# Editing a nanobody against an HMA domain

The surface this nanobody covers has two parts: a helix bearing a pair of arginines, and neighbouring β-strands that mix small hydrophobic side chains with polar and charged ones. It belongs to an HMA domain-containing protein from the Microgenomates group.

Target sequence: MKTGRAEAEGADAEANSMSEPHIQTVRISGITCGACVRLITRKLSQMEEVDAVVSVDLNGLVHAAVNKTCTEEDFEQALTGTLYTVESIQ

Starting nanobody: QVQLQESGGGLVQAGGSLRLSCAASGRTLSDFNMGWFRQAPGKEREFVAAVLASTGRIYNADSVKGRFTISRDNAKNTVSLQMNSLKPEDTAVYYCAAFRRDPSTDELYQYWGQGTQVTVSS

The two are predicted to dock like this:
Amino acid sequence: MKTGRAEAEGADAEANSMSEPHIQTVRISGITCGACVRLITRKLSQMEEVDAVVSVDLNGLVHAAVNKTCTEEDFEQALTGTLYTVESIQ
Amino acid sequence: QVQLQESGGGLVQAGGSLRLSCAASGRTLSDFNMGWFRQAPGKEREFVAAVLASTGRIYNADSVKGRFTISRDNAKNTVSLQMNSLKPEDTAVYYCAAFRRDPSTDELYQYWGQGTQVTVSS
């Protein structure tokens, strides 16, 4: 459980950390109008992992700037109580 | 109301560089998240890079990470995309976009430029 020290010195070798800021592109079903865009933007912006919703296309693509990689389940949870579902994450 | 105009596109050989610029008129861009997107023939428009208004944090698509750099110049009311180490698969029409969410109404304002063609020959 509790370890010594010095273990943190190896962290500089890993450049593909999942916690690096990046964009996740999420396909969401049911986006058909401006009201859809408004609701989805609000729900996703409330996620602590999401710094901003950069765009929401009427084709169902949402570009979310995240500080930590989210799963489909994470995005689905944010949309709980709506008619929208996550189809995929690119 | 915001009008966006892209420039700097053209034909370049693989391995080369281009710098795209996006000038805004009508309103200052300082409150807008700014992004670059691209669309190749027969494909959906895809995200390339963004810079957030609130934090200045920069995001890049994995396919361009380390090669493309977005930057914002609030004094000139422009955003730019420096594209290095270009590949044929970067060939597309490149669009500048501005996004702002109104916190009081949750409206998402989205403005798009007309696009500028980038063609990378092998």
């Amino acid at each position: 459980m509790k370890t010594g020290r010095a273990e943190a010195e190896g962290a500089d070798a890993e450049a593909n950390s999942m916690s690096e800021p990046h964009i996740q592109t999420v396909r969401i079903s049911g986006i058909t109008c401006g009201a859809c865009v408004r609701l989805i933007t609000r729900k996703l912006s409330q996620m602590e992992e999401v710094d901003a919703v950069v765009s929401v296309d009427l084709n169902g693509l949402v570009h979310a700037a995240v500080n930590k990689t989210c799963t489909e389940e994470d995005f689905e949870q944010a949309l709980t109580g709506t008619l929208y579902t996550v189809e995929s994450i690119q | 109301q915001v009008q966006l105009q892209e420039s700097g596109g053209g034909l370049v050989q693989a391995g080369g560089s281009l710098r795209l610029s996006c000038a805004a008129s009508g309103r200052t861009l300082s409150d807008f998240n700014m992004g670059w997107f691209r669309q190749a023939p027969g494909k959906e428009r895809e995200f390339v890079a963004a810079v957030l208004a609130s934090t200045g944090r920069i995001y890049n698509a994995d396919s361009v990470k380390g090669r493309f750099t977005i930057s914002r110049d609030n004094a000139k009311n422009t955003v730019s995309l420096q594209m290095n180490s270009l590949k044929p698969e970067d060939t597309a029409v490149y669009y500048c976009a501005a996004f702002r969410r109104d916190p009081s109404t949750d409206e998402l304002y989205q403005y798009w430029g007309q696009g500028t063609q980038v063609t990378v020959s092998s």

Every structure and every effect on binding here comes from computation, not experiment. Each trial edits the working design, meaning the best one so far. Residues are numbered sequentially along each chain, with no antibody numbering scheme.

## Trial 1: F99W

The binder's Phe99, in CDR3, rests on the target's strand residues Val54 and Ser55. Against the starting design, F99W is predicted to be far weaker. No reliable binding arrangement emerges, so there are no new contacts to read. Tryptophan's double ring may be too large for the space. Phe99 stays.

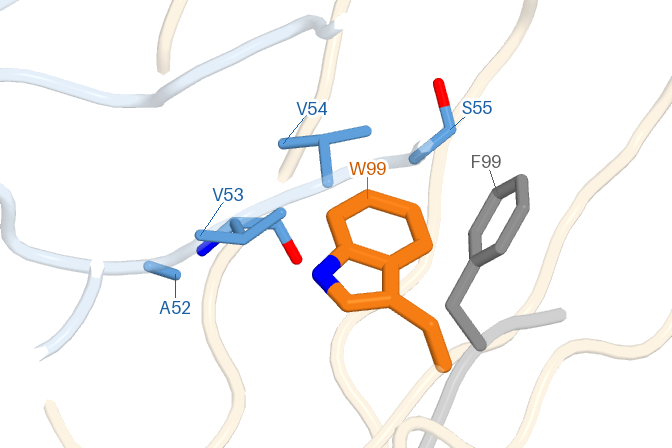
F99W, with the old side chain in gray, the new one in orange, and target residues Ala52, Val53, Val54 and Ser55 in blue. The close-ups each come from a single predicted structure, whose polar contacts are dashed; a bond that most other predictions lack is treated as absent in the text.

## Trial 2: D106Y

Asp106, also in CDR3, lies against the target helix at Arg38 and Arg42, forming a salt bridge with the latter. In terms of predicted binding, D106Y is neither a gain nor a loss. Tyrosine gives up the salt bridge and leans on the target's Arg42 and Ser45, perhaps an even trade of charge pairing for packing. The working design keeps Asp106.

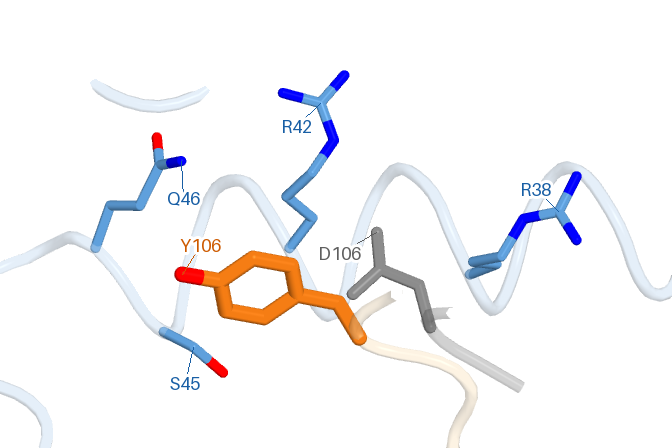
D106Y beside target residues Arg38, Arg42, Ser45 and Gln46.

## Trial 3: R101Y

Arg101 in CDR3 touches Thr41 on the target helix. With R101Y, the binder ends up binding far better in the model. The tyrosine keeps Thr41 and adds the target's Arg42 and Ser45. The binder's Phe99 also picks up target Thr41 and Val53, although its Glu107 loses a salt bridge to Arg38.

A flat ring plausibly covers this helix better than a flexible, positive side chain close to the target's own arginines. R101Y is carried forward.

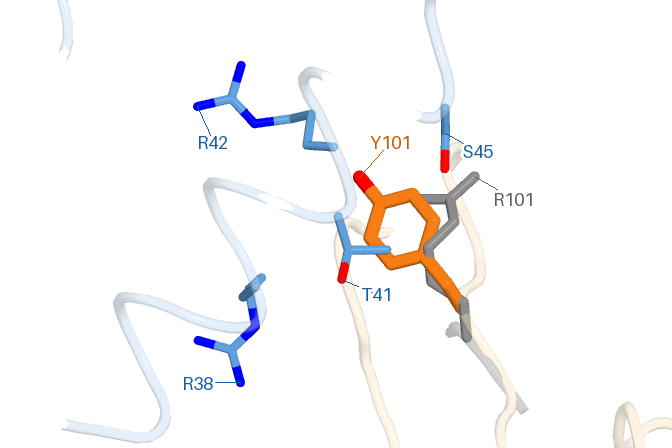
R101Y with the target's Arg38, Thr41, Arg42 and Ser45.

## Trial 4: Q110W

Gln110, late in CDR3, hydrogen-bonds to the backbone of the target's Val56. Following Q110W, the complex shows improved predicted binding. Tryptophan preserves that bond while settling against target Val37, Val56 and Leu58. Its indole combines a hydrogen-bond donor with a broad nonpolar face, which likely suits exposed backbone amid hydrophobic side chains.

Elsewhere, a little packing is lost, but the binder's Asn33 now bonds to the backbone of target Val53, its Arg45 pairs with Asp57, and its Ala50 meets Val54. Q110W joins R101Y in the working design.

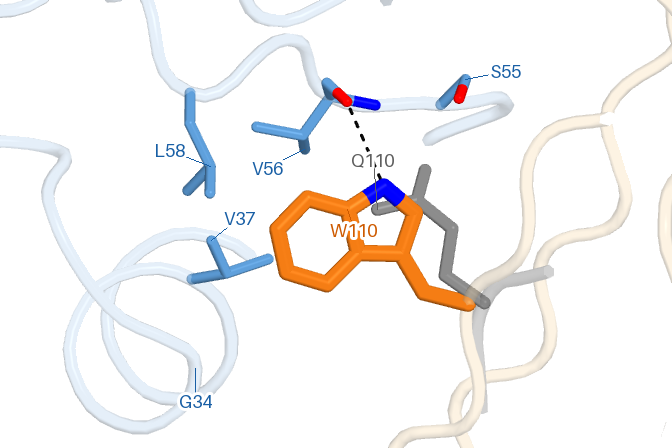
Q110W among target residues Gly34, Val37, Ser55, Val56 and Leu58.

## Trial 5: A97V

Ala97, at the base of CDR3, only grazes the target's Ser55. The A97V variant's affinity is predicted to sink far below that of the working design. Valine finds no lasting target contact, and the binder shifts, taking its Asn33 and Ala50 off their partners on the strand. A branched side chain may crowd the base of the loop. Ala97 is retained.

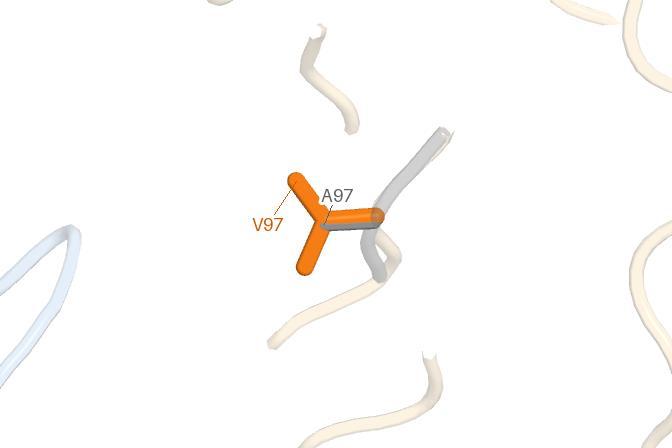
A97V, with the earlier binder overlaid on the new pose and no target residue near enough to draw.

## Trial 6: L52G

Leu52 in CDR2 sits against a target strand residue that happens to share its number, Ala52. Compared with the working design, L52G is computed to be far weaker. Glycine makes no consistent contact, and the binder adopts a different pose. Leucine's small hydrophobic contact may help position the nanobody, or glycine may loosen CDR2. The edit is dropped.

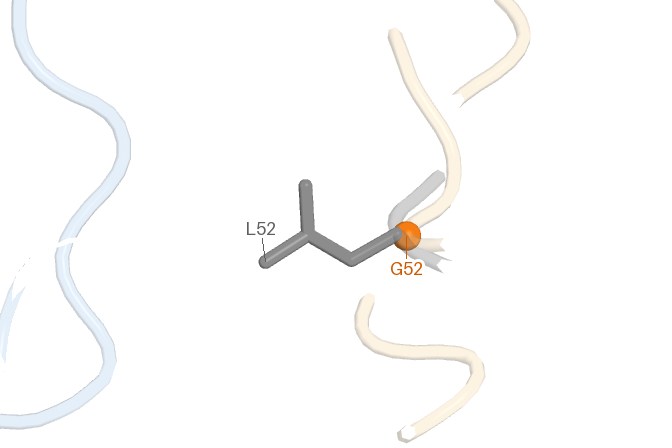
L52G, with the earlier binder superimposed on the new pose and no target residue within drawing range.

## Trial 7: F99L

In the working design, Phe99 spans the target's helix and strand, touching Val37, Thr41 and the stretch from Val53 to Val56. For predicted binding, F99L is neither a step forward nor a step back. Leucine holds the strand contacts but lets go of the helix, while the binder's Leu108 reaches target Thr41 and may compensate. A smaller hydrophobic side chain seems sufficient here. With no clear gain, Phe99 stays.

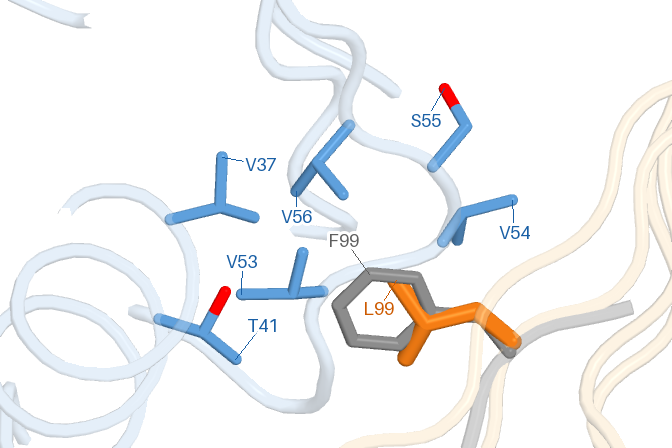
F99L with target residues Val37, Thr41 and Val53 through Val56.

## Trial 8: D106G

The binder's Asp106 now rests on the target's Arg38 and hydrogen-bonds to it through its own backbone. With D106G, the binder is expected to end up binding far worse. Glycine only brushes Arg38, and the nanobody moves, losing the strand contacts of its Asn33 and Ala50. The added flexibility may keep the loop from presenting its backbone to the arginine. The edit is set aside.

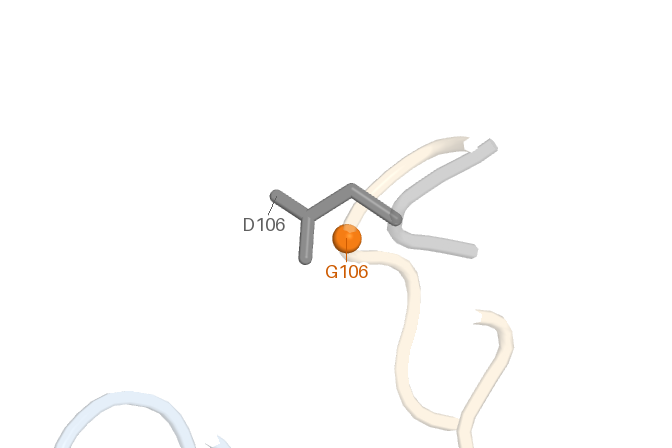
D106G, with the earlier binder laid over the new pose and no target residue close enough to show.

## Trial 9: D106N

D106N swaps the aspartate lying against target Arg38 for a neutral side chain of nearly the same shape. Following this edit, the modelled complex shows severely impaired binding. Asparagine contacts the target's Arg42 instead, the pose changes, and the salt bridge from binder Arg45 to target Asp57 disappears. Shape alone appears insufficient, which suggests that aspartate's charge matters. Asp106 remains.

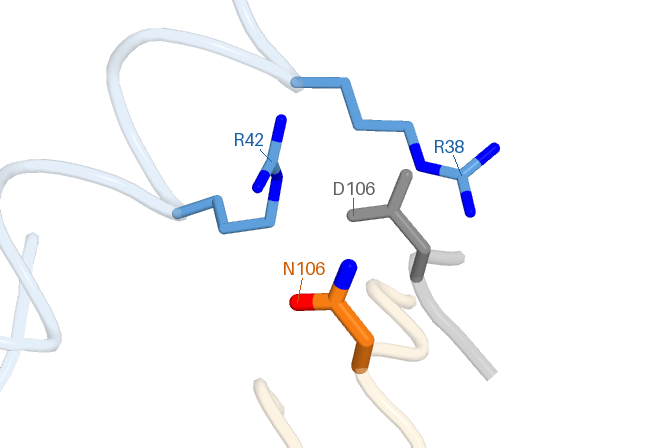
D106N next to the target's Arg38 and Arg42.

## Trial 10: D106T

D106T puts a short, branched, polar residue where Asp106 meets target Arg38. The variant's predicted affinity falls far below that of the working design. Threonine just skims Arg38 and Arg42, and the binder's Asn33 and Ala50 again lose their strand contacts. A hydroxyl apparently cannot stand in for the carboxylate, and the working design is unchanged.

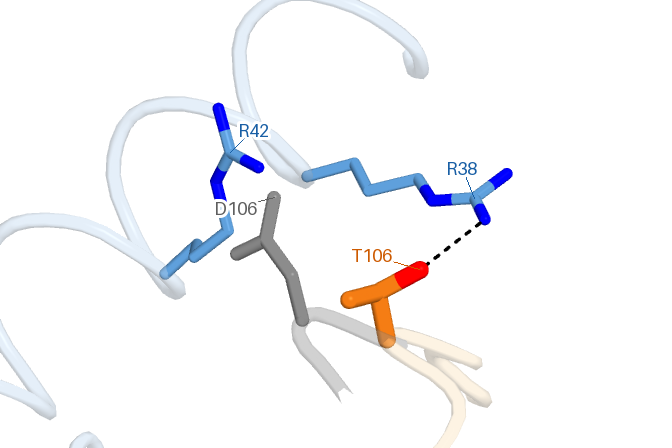
D106T alongside target residues Arg38 and Arg42.

## Trial 11: Y101E

The binder's Tyr101 covers Thr41 and Arg42 on the target helix, and Y101E replaces its ring with a negative charge. Against the working design, the prediction is far weaker binding. Glutamate makes only glancing contact with target Arg42 and Ser45, and the binder shifts.

Both arginine and glutamate fare much worse than tyrosine at this position, so ring packing is a likelier explanation than charge alone. Tyr101 is kept.

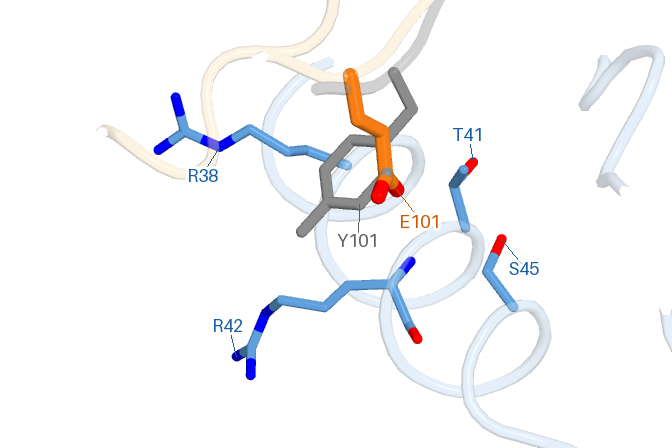
Y101E with target residues Arg38, Thr41, Arg42 and Ser45.

## Trial 12: D106I

D106I replaces the aspartate on target Arg38 with a branched hydrocarbon. In terms of computed binding, it is a large step backward. Isoleucine hardly reaches Arg38 or Arg42, the backbone hydrogen bond is gone, and the binder slides. As with threonine, branching next to the backbone may disfavor the loop's shape, on top of the lost charge. The edit is discarded.

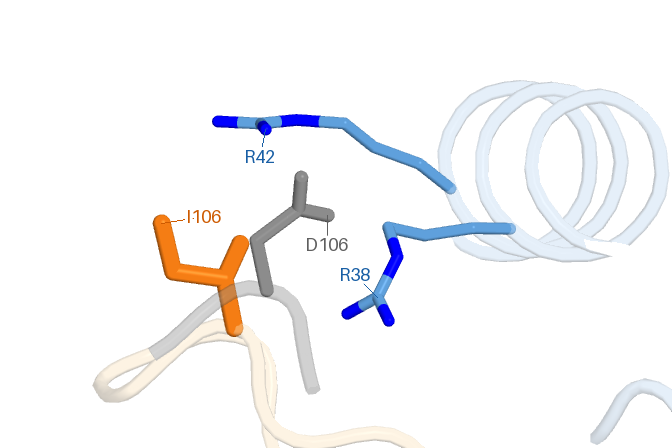
D106I near the target's Arg38 and Arg42.

## Trial 13: D106E

D106E keeps the negative charge beside target Arg38 and lengthens the side chain by one carbon. The binder ends up binding far worse in the prediction. Glutamate forms a salt bridge with the target's Arg42, but the Arg38 contacts vanish and the pose shifts. The position seems to need aspartate's short reach as well as its charge, and a new salt bridge need not repay what is lost around it. Asp106 stays.

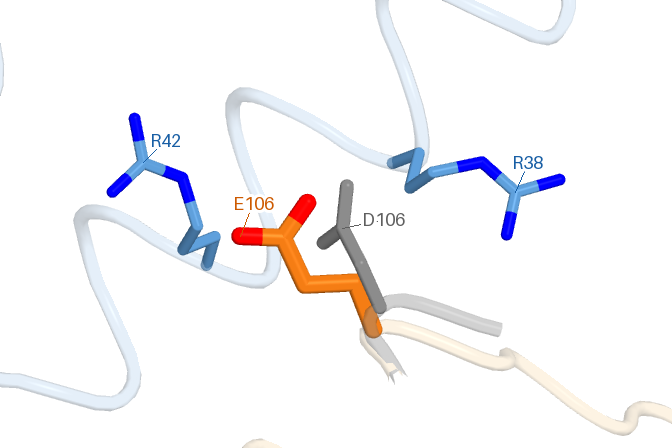
D106E with target residues Arg38 and Arg42.

## Trial 14: W110F

The binder's Trp110 lies on target Val37, Val56 and Leu58 and hydrogen-bonds to the Val56 backbone. Following W110F, the complex shows greatly impaired predicted binding. Phenylalanine manages only a faint contact with target Val54 as the binder repositions. It is smaller than tryptophan and, unlike both tryptophan and glutamine, has no side-chain hydrogen-bond donor. Either difference could contribute. Trp110 is retained.

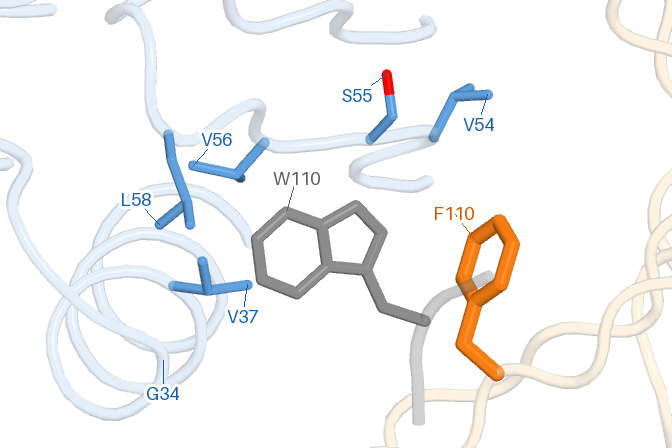
W110F among target residues including Val37, Val54, Val56 and Leu58.

## Trial 15: D106Y

D106Y returns in a design that carries Tyr101 and Trp110, where Asp106 engages target Arg38 and no longer pairs with Arg42. The variant's computed affinity drops far below that of the working design. Tyrosine rests on Arg42, while the binder's Asn33, Ala50 and Trp110 all lose contacts with the strand.

The same edit is neutral in trial 2, so Asp106 has apparently taken on a different role as its neighbours have changed. It stays in place.

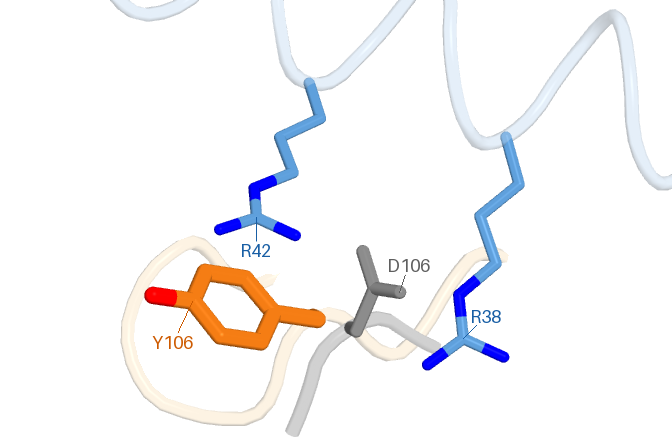
D106Y beside the target's Arg38 and Arg42.

## Trial 16: F99W

F99W is also repeated, now with Phe99 touching the target helix as well as Val53 through Val56. Relative to the working design, it is predicted to be far weaker. Once again, the binder cannot be placed on the target with confidence. Since leucine is tolerated and tryptophan fares badly in both backgrounds, a size limit is the simplest reading. Phe99 remains.

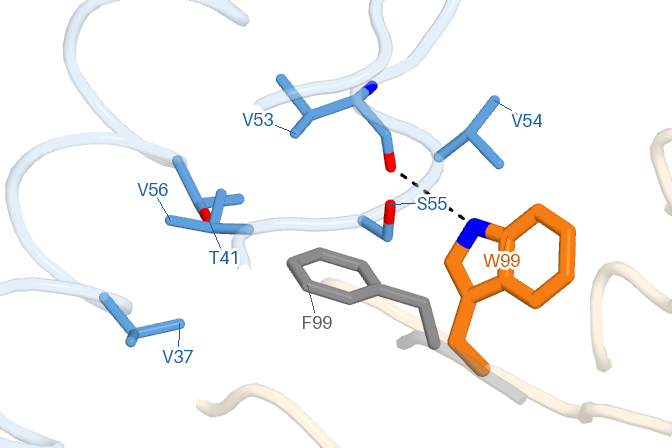
F99W with the target's Val37, Thr41 and Val53 through Val56.

## Trial 17: N33R

Asn33 in CDR1 hydrogen-bonds to the backbone of the target's Val53. In terms of predicted binding, N33R is a major step backward. The model gives no dependable pose, so contacts cannot explain the result. A long, charged arginine may not fit where a short amide approaches the strand. Asn33 is kept.

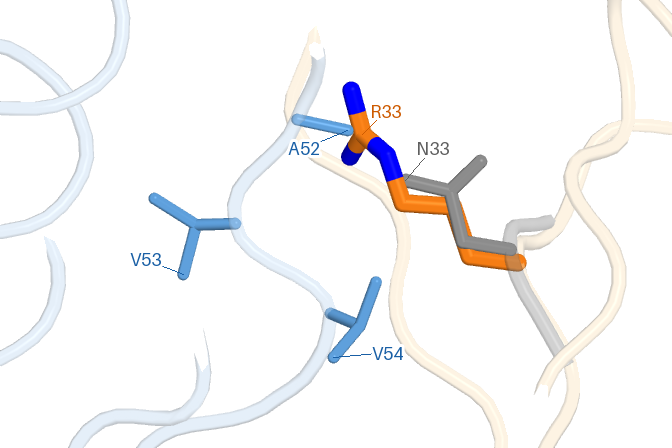
N33R near target residues Ala52, Val53 and Val54.

## Trial 18: L108F

Leu108 in CDR3 nestles against Val37 and Arg38 on the target helix. With L108F, the binder is predicted to bind far worse. Phenylalanine keeps Arg38 but exchanges Val37 for Thr41. The pose shifts, and the binder's Phe99 loses its own contact with Thr41. The larger ring may push CDR3 out of its close fit. Leu108 stays.

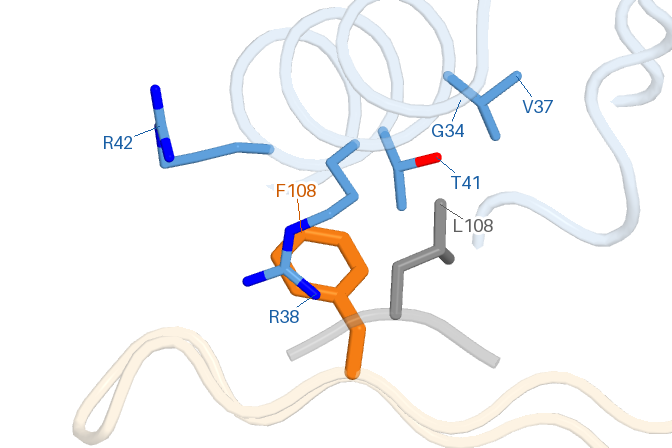
L108F with target residues Gly34, Val37, Arg38, Thr41 and Arg42.

## The resulting design: R101Y and Q110W

The best design overall carries R101Y and Q110W. It is predicted to bind far better than the starting nanobody, and its interface is modelled with confidence.

Final sequence: QVQLQESGGGLVQAGGSLRLSCAASGRTLSDFNMGWFRQAPGKEREFVAAVLASTGRIYNADSVKGRFTISRDNAKNTVSLQMNSLKPEDTAVYYCAAFRYDPSTDELYWYWGQGTQVTVSS

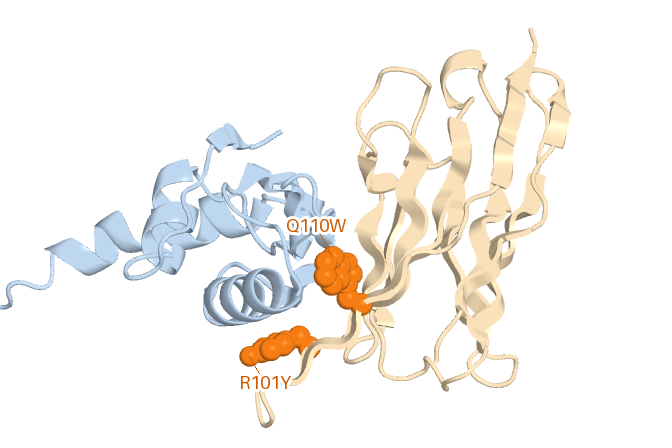
The whole final complex, with the target in pale blue, the binder in pale orange, and the R101Y and Q110W side chains as orange spheres.

## What this target wants from a binder

The predictions favor a CDR3 that lays closely fitted hydrophobic side chains across the target's helix and strand. At binder position 101, they favor a tyrosine ring over target Thr41 and Arg42. At 110, they favor tryptophan, which covers Val37, Val56 and Leu58 while bonding to the target backbone. Position 99 accepts phenylalanine or leucine, and 108 does better with leucine than with phenylalanine.

Around this core, the models prefer short side chains on the binder: aspartate at 106 against target Arg38, asparagine at 33 against the Val53 backbone, and alanine at 97. They also favor keeping Leu52 over the target's Ala52. The binder's Arg57 and Tyr59 in CDR2, and its framework residues Phe37, Glu44, Arg45, Phe47 and Trp112, extend the interface, though no trial tests them.

The predictions argue against extra bulk at binder positions 33, 97, 99 and 108, glycine at 52, a charged residue at 101, phenylalanine at 110, and replacing Asp106 once Tyr101 and Trp110 are present. Many of these edits also cost contacts elsewhere, especially the bond from binder Asn33 to target Val53. The favored edits add packing while leaving the binder seated on both helix and strand.